Scientist: The target is the enamine deaminase RidA from Nocardiopsaceae: MDLTPHKIVNPLSLADPVGFAHALVVTPGRVVHVGGQVARRSDGKVTGEGVVQQFDRALGNVVEALRVAGADPGHVVDMRVHTTDMRGYRLNGNTLASVYRRHMGRHYPPMAVIGVTELIDPAALVQIVCTAVVPDVRDTADPGEDDETREMLEGIEESSGPVVSAGPGPEDPGDPREREPA

The starting minibinder is: GISRDDDRPTVTVRVDTQKEAEKLSKKAEKYLKEELGDDAMVIPYENGGKWVVYVFDLKSEENQDKVIEFAESQ

Folding the sequences together gives this model.
Amino acid sequence: MDLTPHKIVNPLSLADPVGFAHALVVTPGRVVHVGGQVARRSDGKVTGEGVVQQFDRALGNVVEALRVAGADPGHVVDMRVHTTDMRGYRLNGNTLASVYRRHMGRHYPPMAVIGVTELIDPAALVQIVCTAVVPDVRDTADPGEDDETREMLEGIEESSGPVVSAGPGPEDPGDPREREPA
Amino acid sequence: GISRDDDRPTVTVRVDTQKEAEKLSKKAEKYLKEELGDDAMVIPYENGGKWVVYVFDLKSEENQDKVIEFAESQ
């Protein structure tokens, strides 16, 4: 299990995913819901100059919540990013991909990035919400062959990462080297 | 200017141009790795028409202080 105990599913019939997975099959376990994280310091103040710094801190807050709840970034099964500055988000795609990789490594769960009019704290430019699942058992009773071992290097260094549009993104060649669906 | 964040050590350095941001970024990255042994990320980017060099994932507040001093000397 390289980066996640869950099964990434990228159907050949869909566009190559870049910086996210089309679907993920959960390995059953303890569910951790992480509430929406903004770039809030421990003293409650939202800080960070622009969307890049706020994304960095918000994702760091997600990872800290995961850690305290007994999870890690590889357990994440779903992630949503809300931003009030979609233009800044798109313009900084490569930078945001680098920031994402620093926190999440090469684990790209299903995810969406959505522009919103406002977040409840007017200083917030970014909010990240995710769900994670920590498997109940760490045994190999039926791992069989890990035929879902994927090369997750694709799309990290360039424009991929979580910053690609979550909608139909046929522009970037993802990597659907998955088996054909049934 | 230069700003910092103590609960997750970061440094933000504002510069006027892209060229200044890229030059400082390369110098800071080299300083961090060679003098401090710190694998922190150093990212130049444009924010609202201004240029920024953002240093994050620093190992310590001590290294944060050293990067600030380095940036001030540039």

Colleague: All structures and binding effects here are computed predictions, not measurements.

Scientist: Is R14K in the binder affinity-enhancing, affinity-reducing or affinity-neutral?

Colleague: Affinity-neutral, by prediction. Arg14, on the binder's second strand, lies against the target's Glu49 and forms a salt bridge with it. Lysine keeps the bridge, so positive charge seems to be what matters. The starting design remains our reference, the best so far.

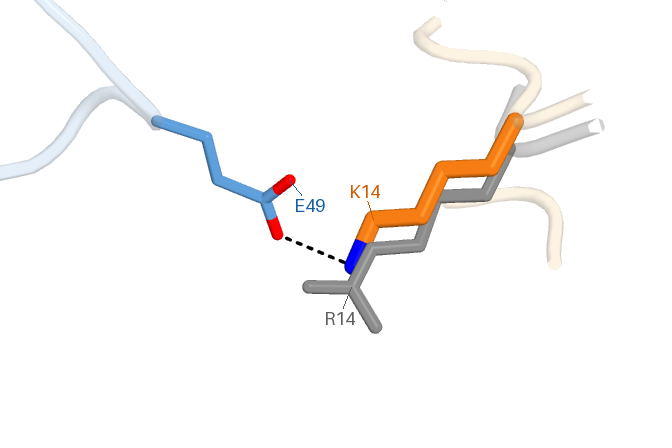
R14K beside target Glu49, with the old side chain gray, the new one orange and the target's residues blue. Each close-up shows one of several predicted models, with close polar atoms joined by dashes; the discussion ignores those that don't recur across predictions.

Scientist: Would E46D disrupt binding?

Colleague: No, it is predicted to enhance binding, and this variant becomes the reference. On the third strand, either acid only grazes target Asn92. Nearby, binder Tyr45 gains contact with target Thr95, while binder Asn47 replaces it in hydrogen bonding to the target's Glu49 backbone. The shorter side chain may let the strand settle differently.

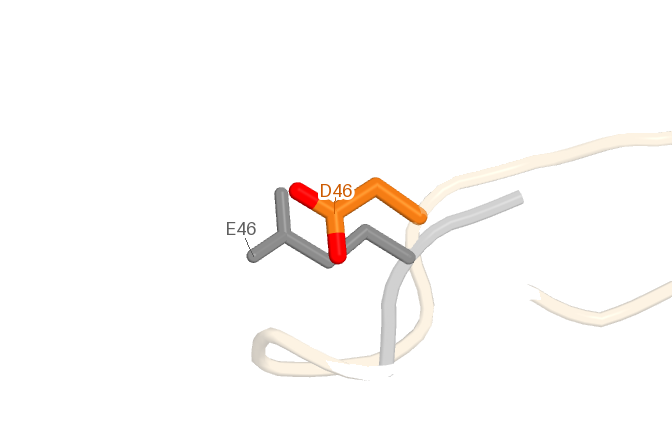
E46D, with no target residue near enough to draw.

Scientist: Help me understand how Y54H affects recognition of the target.

Colleague: Predicted recognition suffers badly. Tyr54, on the fourth strand, rests against Gln53 and Asp56 of a target helix and hydrogen bonds to that aspartate. With histidine, the binder cannot be placed reliably. The smaller ring probably cannot supply the same reach and coverage. We keep tyrosine.

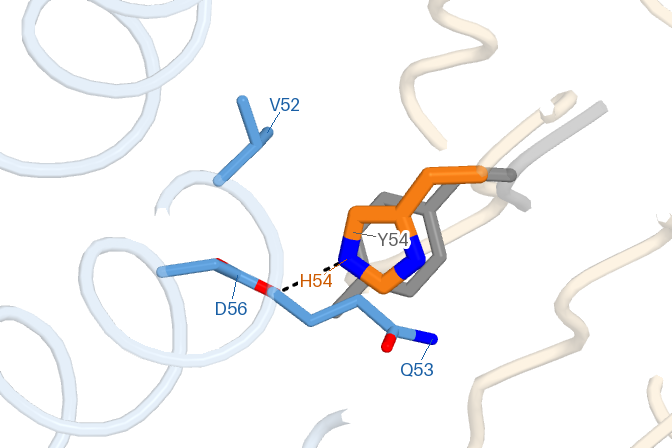
Y54H with target Val52, Gln53 and Asp56.

Scientist: How does I43V compare with the reference?

Colleague: It probably outperforms the reference, and so replaces it. Both side chains meet the target's helical Thr95 from the third strand. With valine, binder Met41 reaches target Ser98, binder Pro44 makes a backbone hydrogen bond to Thr95, and Tyr45 takes the Glu49 backbone bond back from Asn47. Trimming one carbon plausibly lets the strand lie closer.

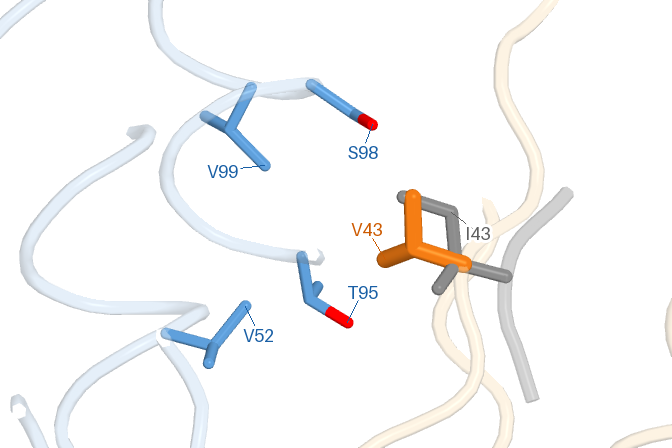
I43V with target Val52, Thr95, Ser98 and Val99.

Scientist: Is binding impaired by Y45L?

Colleague: Yes, severely in the prediction, so tyrosine stays. Binder Tyr45 touches the target's Val52, Gln53 and Asn92, and hydrogen bonds to Gln53 and the Glu49 backbone. Leucine still meets Val52 and Gln53 but has no hydroxyl to offer, and the new Met41 and Pro44 contacts vanish too. This site appears to need polar bonding as well as bulk.

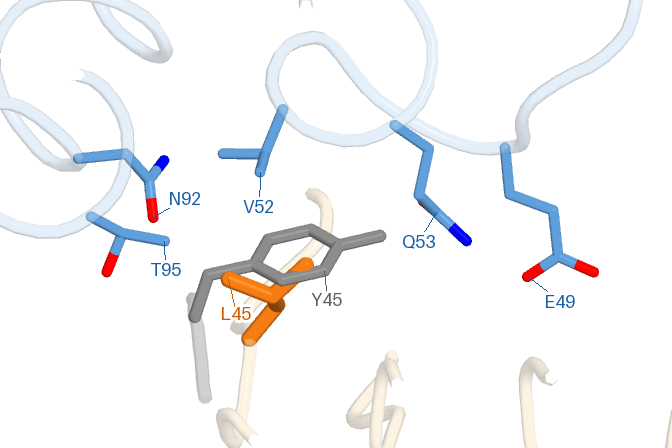
Y45L with target Glu49, Val52, Gln53, Asn92 and Thr95.

Scientist: How would you categorise S60T?

Colleague: As affinity-neutral in the model, so it isn't kept. Neither serine nor threonine in this binder loop makes lasting contact with the target.

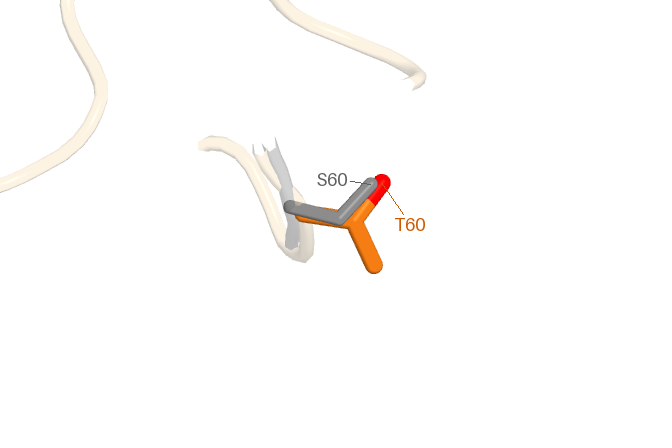
S60T, with no target residue in drawing range.

Scientist: Would P44Y disrupt binding?

Colleague: No, predicted binding looks undisturbed, and the reference stands. Binder position 44 hydrogen bonds to target Thr95 through its backbone, which tyrosine does just as proline does.

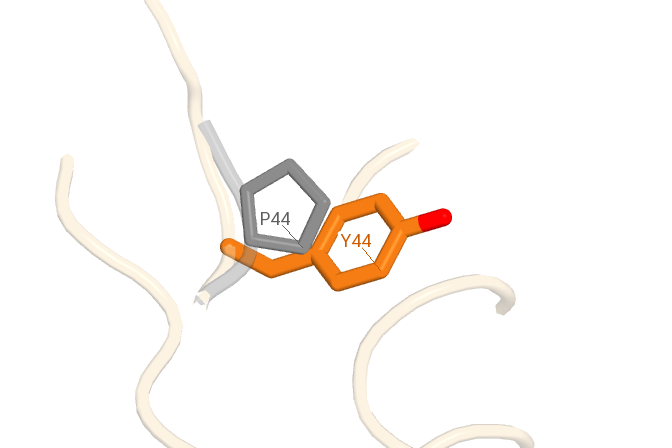
P44Y, shown without target residues because none is close enough.

Scientist: I wonder what D46T does to recognition.

Colleague: Recognition is predicted to improve, giving a new reference. Threonine retains the backbone hydrogen bond that binder Asp46 now makes to target Asn92, and adds contact with target Leu91. A small, uncharged side chain with a methyl group likely suits that leucine better than a carboxylate does.

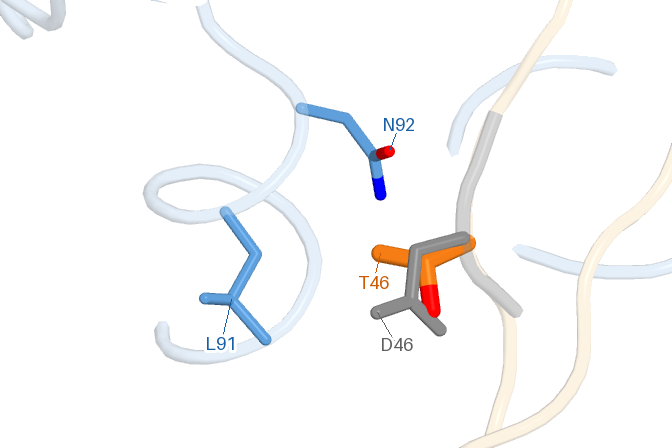
D46T with target Leu91 and Asn92.

Scientist: Evaluate F56L against the reference.

Colleague: It probably underperforms, so it is dropped. The binder's Phe56, on the fourth strand, lies against the target's Asp56 and Val99. Leucine merely brushes Asp56 and Arg102, apparently giving up the ring's contact with nothing in exchange.

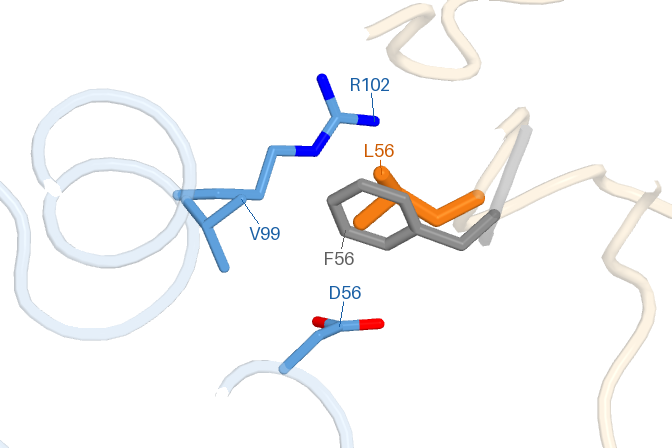
F56L with target Asp56, Val99 and Arg102.

Scientist: Is binding impaired by A40R, V43M and Y45L together?

Colleague: Yes, heavily by prediction, and none is kept. In a binder loop, Ala40 only skims target Arg102, and arginine puts like charges close together. Met43 meets target Asn94 instead of Thr95, and Leu45 again lacks tyrosine's hydrogen bonds. Binder Thr12 and Asp39 also lose their bonds to target Gln53 and Arg102, respectively. Y45L is very damaging alone, so we cannot tell what the other substitutions contribute.

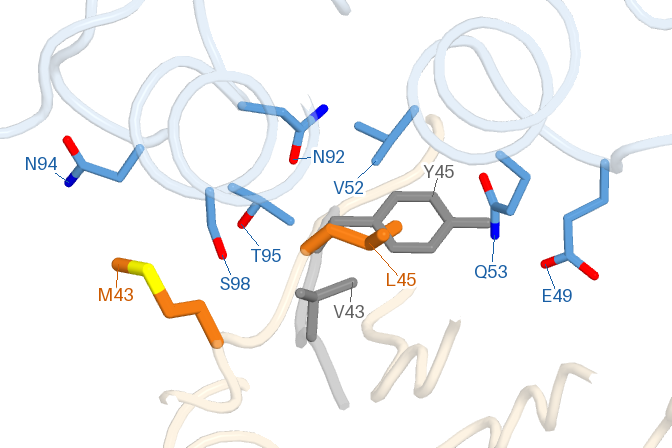
Y45L and V43M with target Glu49, Val52, Gln53, Asn92, Asn94, Thr95 and Ser98.

Scientist: Which category does T10S fall into?

Colleague: Affinity-neutral, as computed. Neither residue in this binder loop holds on to the target. Binder Asp7 gains a hydrogen bond to target Ser42 without evident benefit, and the reference is unchanged.

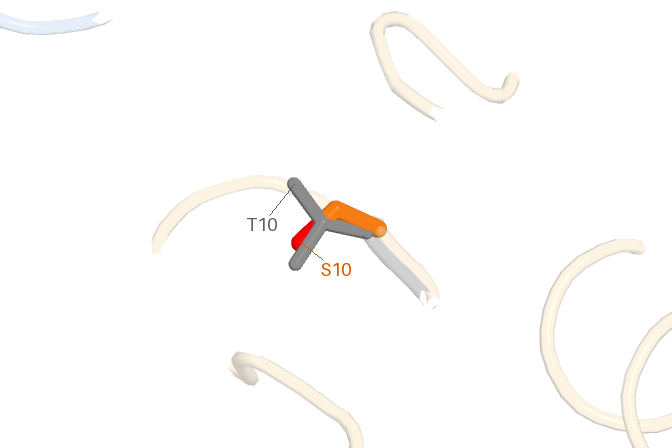
T10S, with no target residue close enough to show.

Scientist: Would combining T10S, P44Y and F56N disrupt binding?

Colleague: No, it enhances predicted binding, and all three enter the reference. Ser10 stays clear of the target, and Tyr44 keeps the backbone bond to Thr95. Binder Asn56 trades the ring's contacts for a hydrogen bond to target Asp56, while binder Met41 shifts from target Ser98 to Val99, which the ring used to touch.

Scientist: So is the asparagine responsible?

Colleague: Possibly, since it offers a hydrogen bond that leucine cannot, and T10S and P44Y each look neutral alone. But no variant isolates F56N, so the credit belongs to the combination.

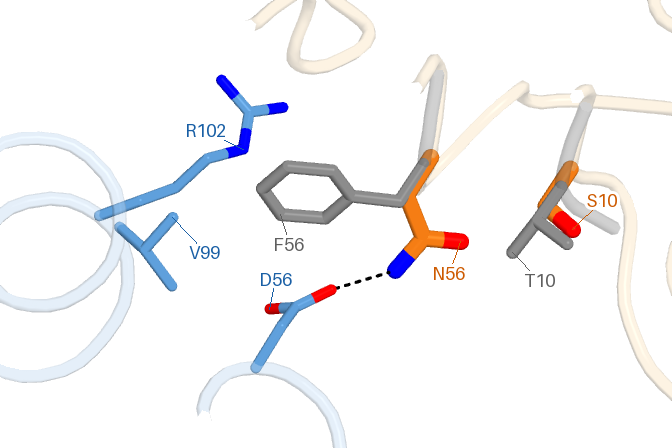
F56N and T10S with target Asp56, Val99 and Arg102.

Scientist: What is the effect of D6E on recognition?

Colleague: Predicted recognition looks essentially the same, so aspartate stays. Binder Asp6 forms a loop-to-loop salt bridge with target Arg41. Glutamate makes no stable contact, and binder Asp7 loses its bridge to Arg41 too. These pairings may be too flexible to contribute much.

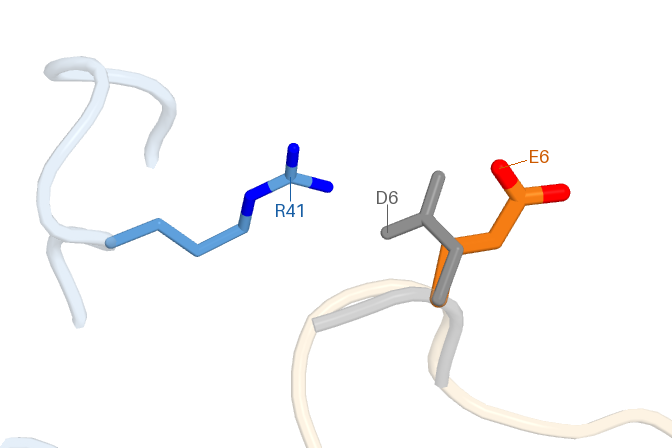
D6E with target Arg41.

Scientist: How does Y54V measure up to the reference?

Colleague: It probably falls far short, and is discarded. Valine has neither the ring that covers target Gln53 and Asp56 nor the hydroxyl that bonds to the aspartate. As with histidine, no dependable binding arrangement emerges, suggesting that Tyr54 anchors the binder.

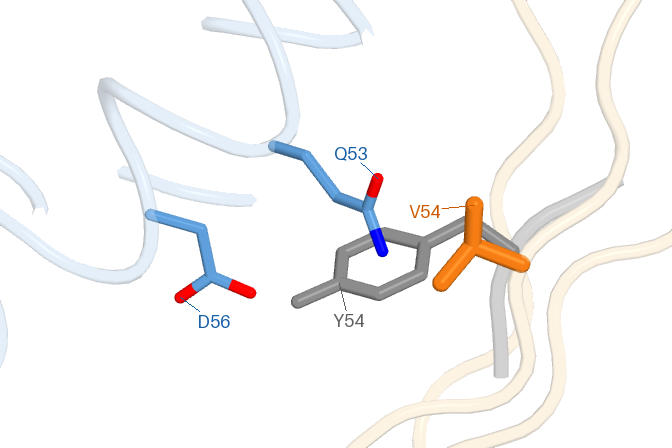
Y54V with target Gln53 and Asp56.

Scientist: Does T12Y impair binding?

Colleague: Yes, the predicted loss is large, so threonine remains. Thr12, on the binder's second strand, hydrogen bonds to target Gln53. Tyrosine touches that glutamine without bonding to it, and binder Asp7 loses its salt bridge to target Arg41. With binder Tyr45 and Tyr54 already around Gln53, another ring may crowd the site.

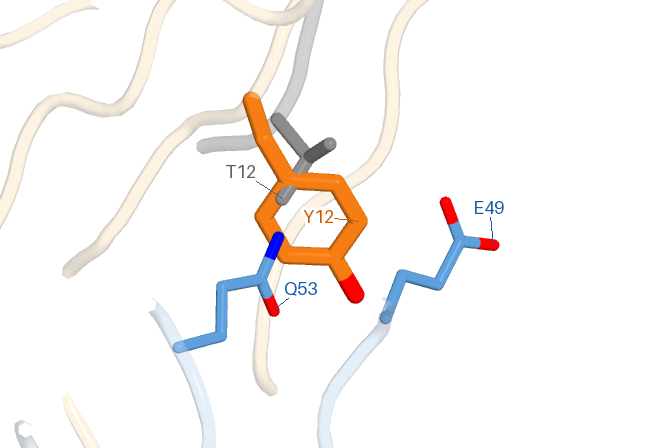
T12Y with target Glu49 and Gln53.

Scientist: How would you classify D5E?

Colleague: As affinity-neutral by prediction, and it isn't adopted. Either acid in this binder loop forms a salt bridge with target Arg57. Binder Arg8 loses its bridge to target Asp56 at no apparent cost.

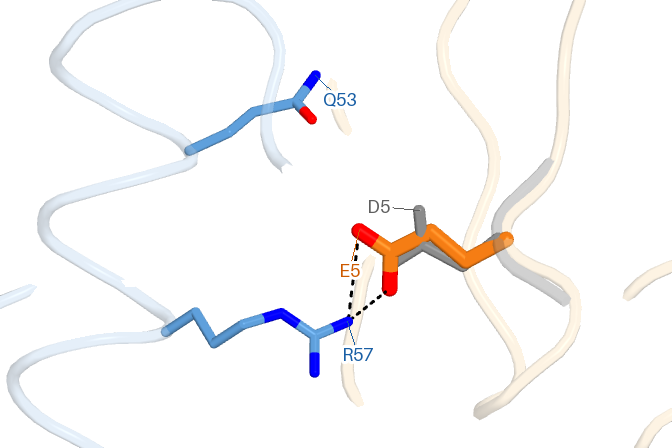
D5E with target Gln53 and Arg57, the old binder overlaid on the new pose.

Scientist: Which design is best overall?

Colleague: The one carrying T10S, I43V, P44Y, E46T (by way of aspartate) and F56N. It is predicted to bind far better than the starting design, with a confidently modelled interface.

Its sequence is: GISRDDDRPSVTVRVDTQKEAEKLSKKAEKYLKEELGDDAMVVYYTNGGKWVVYVNDLKSEENQDKVIEFAESQ

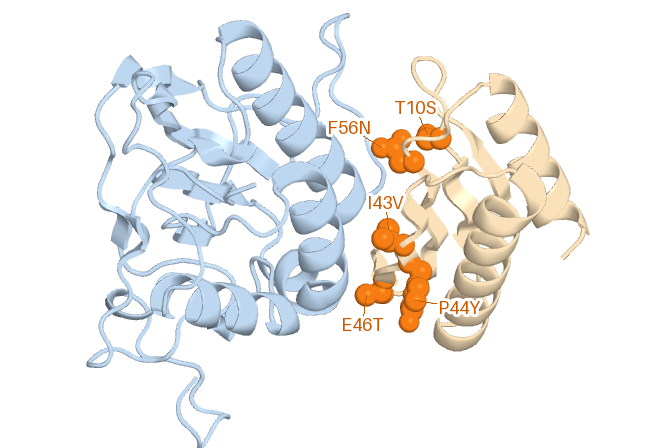
The whole final complex, with the target pale blue, the binder pale orange and side chains that differ from the start as orange spheres.

Scientist: What does this target want from a binder?

Colleague: The predictions favor strands laid against the target's helices, centred on Gln53. Binder Tyr45 and Tyr54 supply rings for contact and hydroxyls for hydrogen bonding, while the small, polar Thr12 also bonds to Gln53. Compact side chains are favored along the third strand: valine at 43 against target Thr95, and threonine at 46 against target Leu91. Binder position 44 works through its backbone. At 56, phenylalanine fares better than leucine, and asparagine bonding to target Asp56 belongs to the best combination.

Around that core, the models pair a positive residue at binder position 14 with target Glu49, acids at 5 to 7 with target Arg41 and Arg57, and binder Asp57 with target Arg102. The conservative swaps at 5, 6 and 14 matter little. The predictions argue against smaller replacements for either core tyrosine, a bulky ring at 12 and, less certainly, positive charge beside target Arg102.